# Designing a minibinder for an Acidaminococcus intestini single-stranded DNA-binding protein

The target is single-stranded DNA-binding protein from Acidaminococcus intestini.

Target sequence: MNNVNLMGRLTRDPEARTTQSGQSVASFTLAVDRSTKGPKGEKETDFINCVAFGKTAEVVCTYVSKGQRLIVQGRIQTGSYTDKNGNKRYTTNISVSTVEFVEKKERHDQSPMDSFGDGRAKSSWEAQPMQFDEEVPF

Starting binder sequence: NFFFPPPPPSSSSERLDRLLQFLIVLLNALRDAEDEDEELRREIEEMVEEIREEVRALLREEGGEEVEVEVKNEDGEYDYVIRITP

Folding the sequences together gives this model.
């Protein structure tokens, strides 16, 4: 049995690919806080690579962005490859079967905050608001 | 300042790694796809071929050597081994 249930926040906007045959694939990383409030680590976070296909991928890419919480259910998958330098690298990710959205407790708080005042202070007026890269110099 | 400063020096190397990692994702999905879901399997296979061609193009552009991608089943045996040459 291989089944994983995780809740975390996306570290970046999901990366999406769509082929000419119409298959959608979404890749994203969840930051999952450990519950270890132990004497040494107050905050430890695991970064879990996730992938979704088809309708699930479309839902994630449409409705979820950097910093938002998501619940995923899926399975662990592994593989390896040789990199350009001949070194073997091992990969681990979660193949997502289902997603659930985490509803914020207070929508009013979320709604006003959702704007960030961003209706006015949107940095996007002169820059493309939809950046798929994490950083634009300037 | 331009929207795009000179590309990051390692972009092609990182790009190759990302493509290979994505290929592993696709192969795992192909292994897990139900036999009766032929449309899904076909779509995954098409994407695999697209990624293989992207990898091959990068290898030719960078003068790289053969790369290999492996996906193992639950018993530790390989379900897929793909070699890509420039």
């Amino acid at each position: 049995m291989n089944n994983v249930n995780l809740m975390g926040r996306l570290t970046r906007d999901p990366e999406a690919r769509t082929t000419q045959s119409g298959q959608s694939v979404a890749s994203f990383t969840l930051a999952v806080d450990r519950s270890t409030k132990g004497p040494k680590g107050e905050k430890e976070t695991d970064f879990i690579n996730c992938v979704a296909f088809g309708k699930t991928a479309e839902v994630v890419c449409t409705y979820v962005s950097k910093g938002q919480r998501l619940i995923v259910q899926g399975r662990i998958q592994t593989g390896s490859y040789t990199d350009k330098n001949g070194n073997k690298r091992y990969t681990t990710n979660i193949s997502v079967s289902t997603v659930e959205f985490v509803e914020k407790k207070e929508r009013h708080d979320q709604s006003p905050m959702d704007s960030f005042g961003d209706g006015r202070a949107k940095s996007s007026w002169e820059a493309q608001p939809m950046q798929f890269d994490e950083e634009v110099p300037f | 300042n331009f929207f795009f400063p000179p590309p990051p020096p390692s972009s092609s190397s990182e790009r190759l790694d990302r493509l290979l990692q994505f290929l592993i994702v696709l192969l795992n999905a192909l292994r897990d796809a139900e036999d009766e879901d032929e449309e899904l399997r076909r779509e995954i296979e098409e994407m695999v071929e697209e990624i293989r061609e992207e990898v091959r193009a990068l290898l030719r552009e960078e003068g790289g050597e053969e790369v290999e991608v492996e996906v193992k089943n639950e018993d530790g045996e390989y379900d897929y081994v793909i070699r890509i040459t420039p």

All structures here are predicted, and every binding outcome is computed from them rather than measured.

## Trial 1: R18Y/E43P/E46F/V71A

The binder's R18, in helix 1, forms a salt bridge with target E15 but also lies near the positive target R12. In helix 2, E43 rests against target S21 and Q23, while E46 grazes S21. V71, in strand 1, brushes target T78.

Predicted affinity falls relative to the starting design. The binder repositions, and its I44 reaches target F53, but among the new residues only P43 holds a contact, with target Q23. Proline inside a helix and the lost salt bridge are both plausible costs.

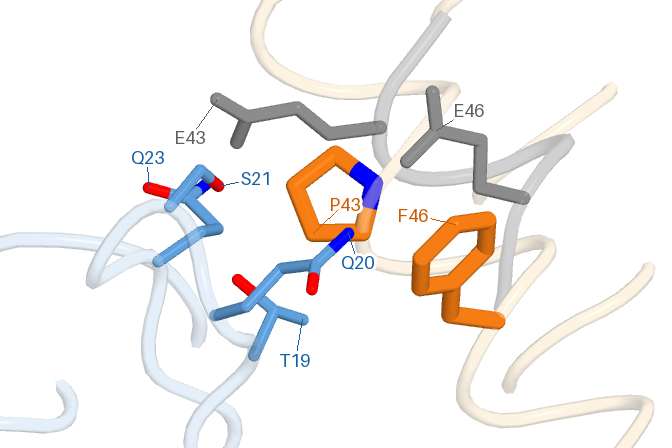
E43P and E46F beside target T19, Q20, S21 and Q23, with old side chains gray, new ones orange and target residues blue. Only one of the repeated predictions is pictured each time, with dashes for its possible hydrogen bonds; a bond that most other predictions lack is treated as absent in the text.

## Trial 2: L19A/Q21M/F22L/E46S

In binder helix 1, Q21 lies against target Y81 and hydrogen-bonds to it, F22 covers target R17 and V25, and L19 skims R17. Helix 2's E46 lightly contacts target S21.

This variant underperforms in silico. L22 keeps the same partners, A19 and S46 have none, and M21 moves to target T91. In the altered pose, binder D17 leaves target Y81 and binder V25 leaves target F53. Methionine cannot reproduce glutamine's amide hydrogen bonding, so a looser hold on Y81 may contribute.

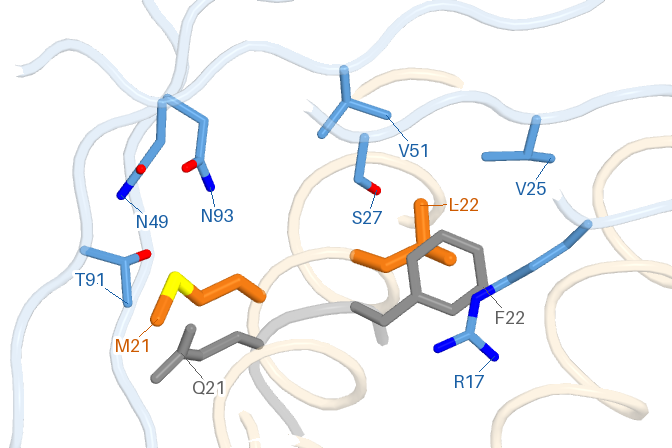
F22L and Q21M with target R17, V25, S27, N49, V51, T91 and N93.

## Trial 3: F22Y/L26I/E43S/V71Y

Binder F22 sits on target R17 and V25, and L26 on target F53. E43 meets target S21 and Q23, while V71 is at the fringe, by target T78.

Computed binding goes down sharply. Y22 adds target S27, I26 keeps F53, S43 hydrogen-bonds to S21, and Y71 grazes T78 and G79. As the binder moves, its E74 pairs with target R75 and its I24 loses target T91. These contacts do not explain so large a drop.

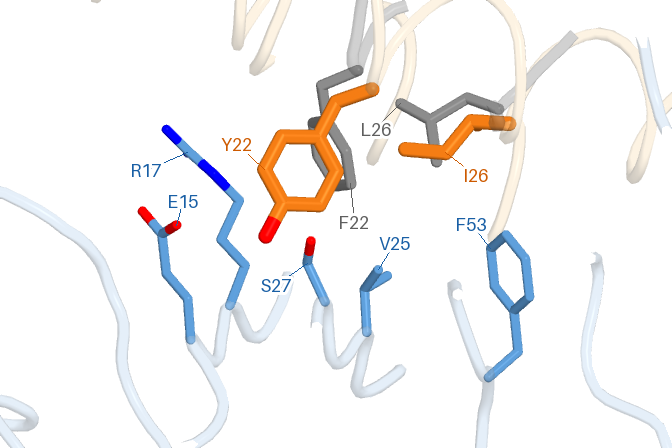
F22Y and L26I near target E15, R17, V25, S27 and F53.

## Trial 4: I82V

I82, in binder strand 2, has no lasting contact with the target.

Predicted affinity is essentially unchanged, and the starting sequence remains the working design. V82 also stays off the interface, which probably explains why losing a methyl group matters little despite some movement in the pose.

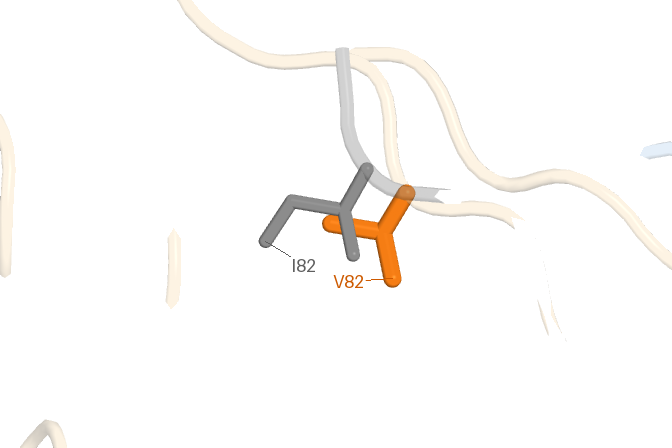
I82V, with no target residue near enough to draw.

## Trial 5: I24W

Binder I24, in helix 1, nestles against target G79, S80, Y81 and T91.

With tryptophan here, computed binding goes down. The ring settles instead against target V51, Q77 and S95, and the binder realigns. Binder E14, Q21 and F22 gain contacts with target R12, S27 and E15, respectively, but binder N28 loses both target Q77 and its hydrogen bond to the T78 backbone. The likely problem is size: glycine lets a helix approach closely, and a bulky ring may prevent that fit.

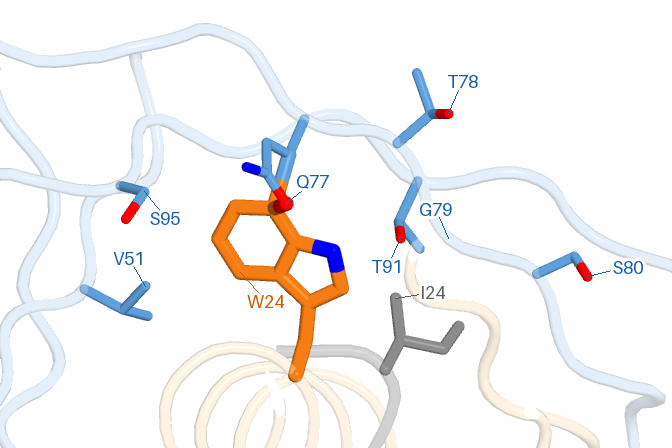
I24W among target V51, Q77, T78, G79, S80, T91 and S95.

## Trial 6: L20F/L40V/I51V/E54D

Binder L20 leans on target Y81. Along helix 2, L40 brushes target Q23, I51 brushes target R17, and E54 forms a salt bridge with that arginine.

The variant underperforms in silico by a wide margin. F20, V51 and D54 keep their partners, while V40 has none. The displaced binder gains contacts with target S27 and K88, but its D17 leaves target Y81 and its N28 loses the hydrogen bond to target T78. Enlarging one helix's side chain while shortening three on the other may spoil how the pair sits.

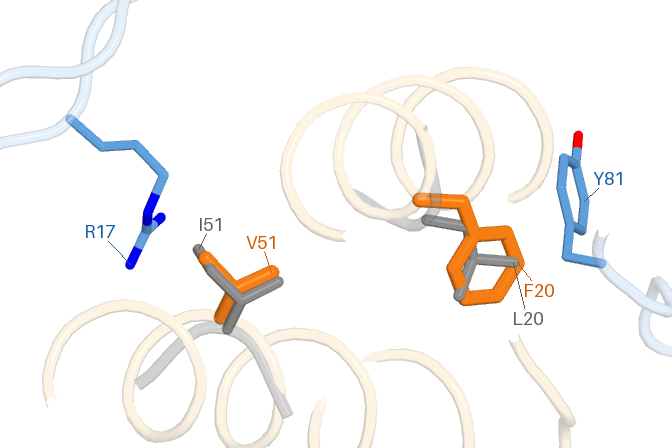
L20F and I51V by target R17 and Y81, with the old binder overlaid on the new pose.

## Trial 7: N1R/R42L/E62M/V71I

Binder N1, in the terminal loop, and R42, in helix 2, have no regular target partners. E62 and V71 just reach target K84 and T78, respectively.

Predicted affinity falls. None of the replacements engages the target consistently, and the salt bridge from binder E70 to target K88 disappears as the pose changes. Peripheral mutations may therefore disturb contacts elsewhere.

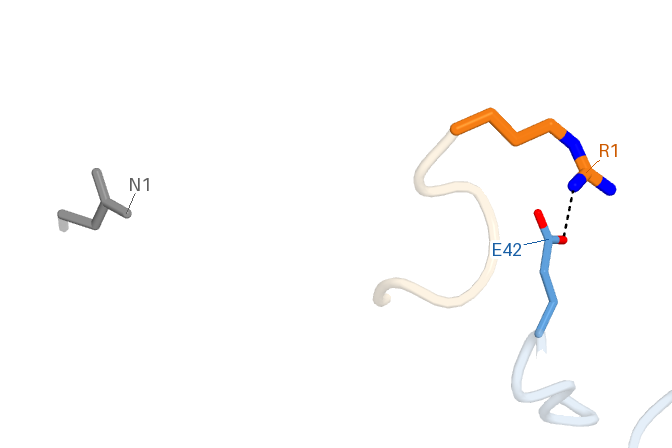
N1R near target E42, with the old binder superimposed on the new pose.

## Trial 8: F3L/N28D/L40Y/E54A

Binder N28 lies against target Q77 and hydrogen-bonds to the T78 backbone, while E54 pairs with target R17. L40 grazes target Q23, and the loop residue F3 has no stable partner.

Computed binding goes down steeply, and no reliable bound arrangement emerges, so the new contacts are unknown. Aspartate lacks asparagine's side-chain hydrogen-bond donor, and alanine cannot form a salt bridge. Either could hurt, but neither is tested alone.

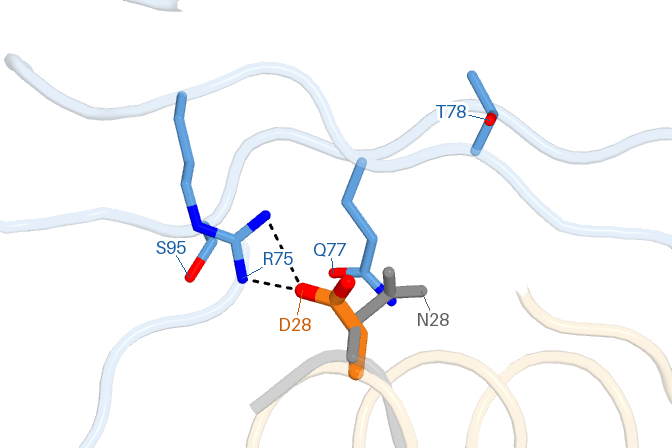
N28D with target R75, Q77, T78 and S95.

## Trial 9: L19R/L20M/L40R/E70V

Binder L19 and L40 skim target R17 and Q23, respectively, and L20 contacts target Y81. In strand 1, E70 hydrogen-bonds to target S80 through both backbone and side chain, and forms a salt bridge with target K88.

In silico, this combination underperforms. In a changed pose, V70 retains only the backbone bond. R19 pairs with target E15 but approaches the positive R17, M20 stays on Y81, and R40 has no consistent partner. Binder F22 adds target S27. Losing E70's polar contacts may outweigh these gains.

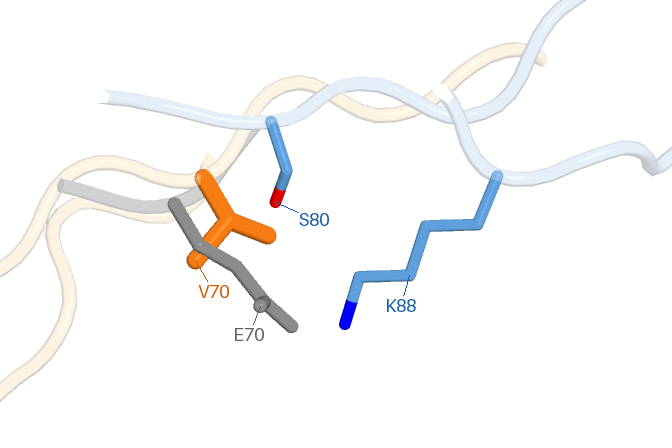
E70V next to target S80 and K88.

## Trial 10: R42A/V69I

Binder R42 does not engage the target, while V69, in strand 1, lightly contacts target S80 and Y81.

Predicted affinity falls, leaving the starting sequence as the working design. A42 remains out of contact and I69 grazes the same residues, so the interface offers no clear explanation.

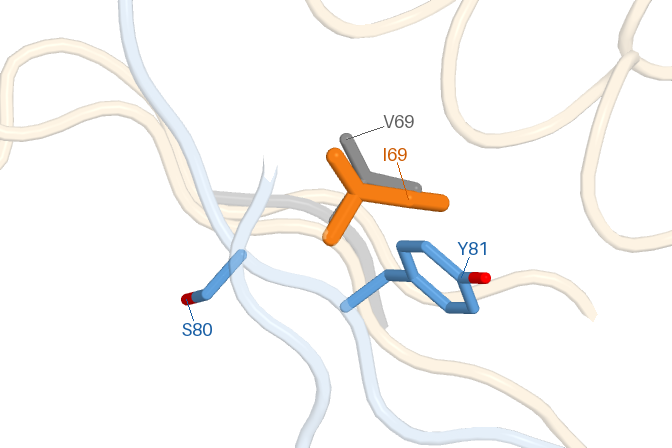
V69I alongside target S80 and Y81.

## Trial 11: I24V/L40R

Binder I24 spans target G79, S80, Y81 and T91, while L40 only brushes target Q23.

This pair outperforms the starting sequence in silico and becomes the working design. V24 contacts just target G79, R40 skims target F53, and the binder resettles with its V69 against target Y81. A smaller residue at 24 may allow a closer fit, consistent with the tryptophan result, although its effect cannot be separated from L40R.

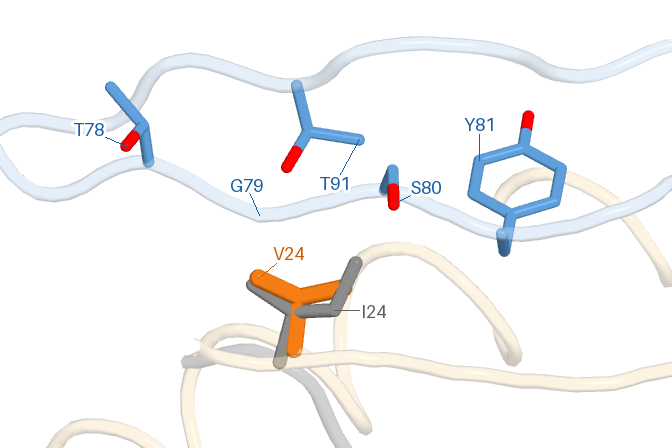
I24V facing target T78, G79, S80, Y81 and T91.

## Trial 12: L20M/E46N

In the new working design, binder L20 rests on target Y81, and E46 grazes target T19 and Q20.

Computed binding goes down. M20 still meets Y81, while N46 has no persistent contact. Flexible methionine may fit the ring less well than leucine, but E46N could equally be responsible.

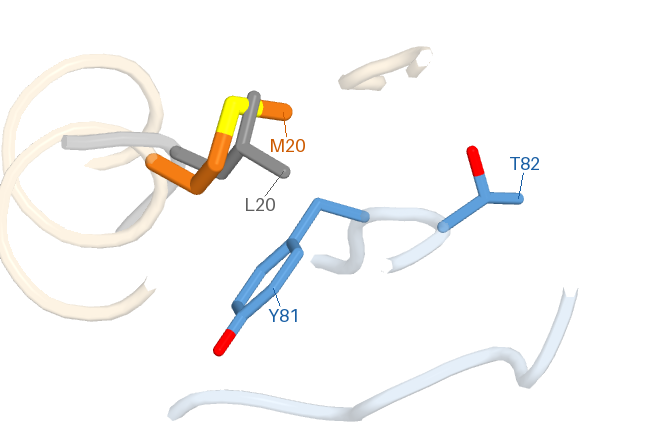
L20M beside target Y81 and T82.

## Trial 13: E43D

Binder E43 now hydrogen-bonds to target S21 and lies against target Q23.

Predicted affinity rises, and E43D joins the working design. D43 hydrogen-bonds to both target T19 and S21 and sits snugly against T19, while binder M47 gains target R17. Aspartate keeps the charge on a side chain one carbon shorter, which apparently places the carboxylate well between the two hydroxyl groups. The proline and serine tried earlier lack that carboxylate.

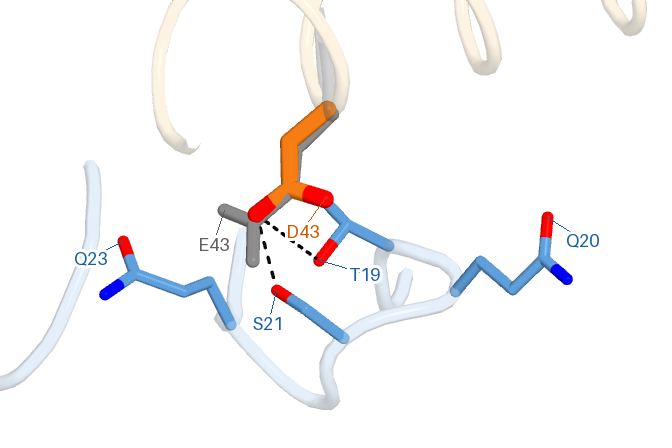
E43D with target T19, Q20, S21 and Q23.

## Trial 14: R18E

Binder R18 lies near two opposite charges, pairing with target E15 while approaching target R12.

Computed binding holds steady, so the working design keeps R18. E18 pairs with target R12, and binder R15 takes over target E15, though close to the positive target R17. Binder D43 also gains a bond to the target S21 backbone. This mixed-charge patch seems to accept either sign by exchanging partners.

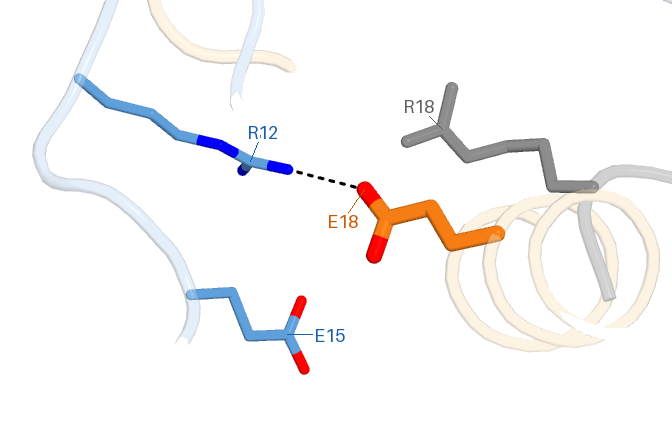
R18E near target R12 and E15.

## Trial 15: N1S/V25L/R40F/E68S

Binder V25 contacts the hydrophobic target V51 and F53, while R40 only skims target Q23 and F53. E68, in strand 1, shares a backbone hydrogen bond with target T82, and N1 has no regular partner.

Predicted affinity rises, and all four mutations enter the working design. L25 meets target V51 and N93, while F40 settles against target Q23 and F53, with binder I44 also reaching F53. S68 keeps the backbone bond and adds a side-chain bond to T82, and S1 stays free. Binder Q21 regains its hydrogen bond to target Y81, although binder D17 now approaches the negative target D83. Better nonpolar coverage of F53 and the extra hydrogen bonds are plausible contributors, but no mutation is isolated.

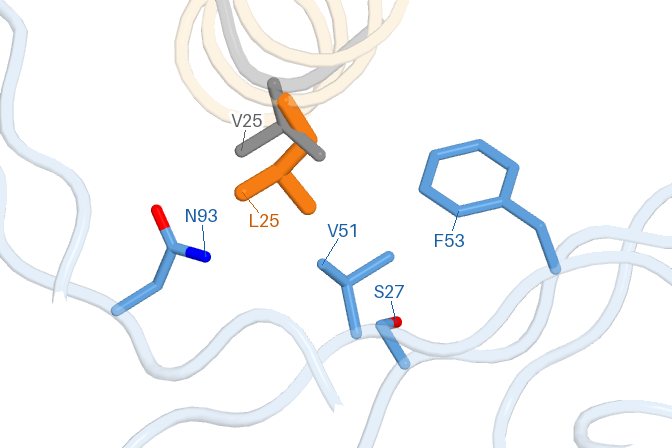
V25L among target S27, V51, F53 and N93.

## Trial 16: F3Y/F4L/P8E/D17E

Binder F3, F4 and P8 lie in the terminal loop without lasting target contacts. D17 rests against target Y81, near the similarly charged D83.

Predicted affinity stays about level, and the working design is retained. The new loop residues remain unengaged, while E17 loses Y81 and stays near D83. Keeping the negative charge probably leaves any repulsion in place.

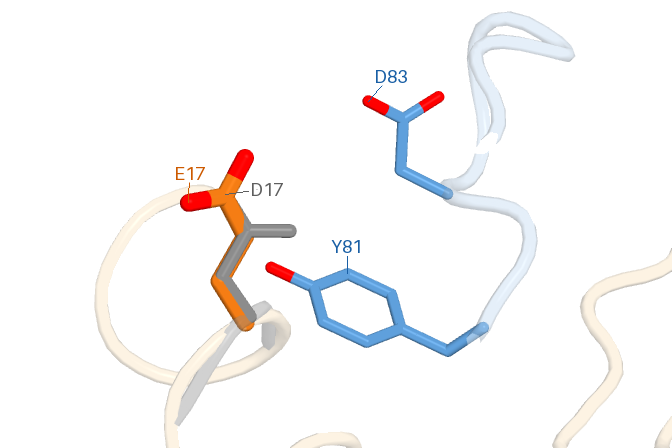
D17E beside target Y81 and D83.

## The final design

The best design comes from trial 15 and carries N1S/I24V/V25L/L40F/E43D/E68S relative to the start. Its predicted affinity is much higher, and its interface is modelled with confidence.

Final binder sequence: SFFFPPPPPSSSSERLDRLLQFLVLLLNALRDAEDEDEEFRRDIEEMVEEIREEVRALLREEGGEEVSVEVKNEDGEYDYVIRITP

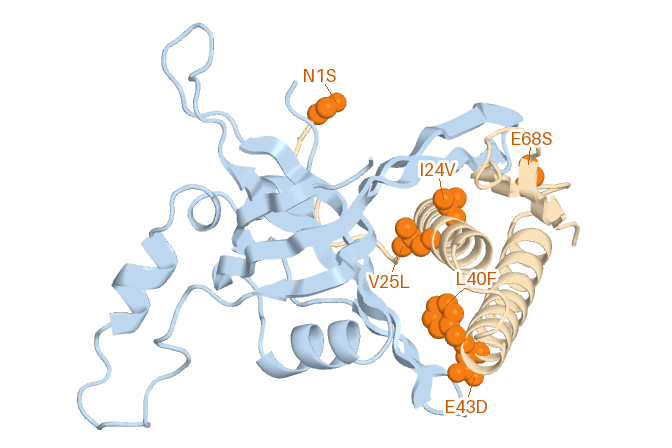
The final complex, with the target pale blue, the binder pale orange and side chains that differ from the start shown as orange spheres.

## What this target wants from a binder

The predictions favor two helices covering the target's strands with well-fitted nonpolar side chains. Binder L26, A29, F40 and I44 surround target F53, L25 meets target V51, and F22 and M47 cover target R17 and V25. Binder L20 and Q21 hold target Y81, and compact valine suits position 24, opposite target G79.

Polar contacts frame this surface. The clearest single-mutation gain comes from aspartate at binder 43, by target T19 and S21. Binder N28 bonds to the target T78 backbone, and the acidic D32, E54, E62 and E70 pair with target R75, R17, K84 and K88, respectively. Binder S68 and E70 also form backbone bonds along the target strand at T82 and S80.

The predictions argue against tryptophan at binder 24. Less certainly, because these changes come in groups, they discourage proline in helix 2, replacing L20, and removing the polar groups of Q21, N28, E54 or E70. Reversing the charge at 18 or trimming I82 makes little computed difference.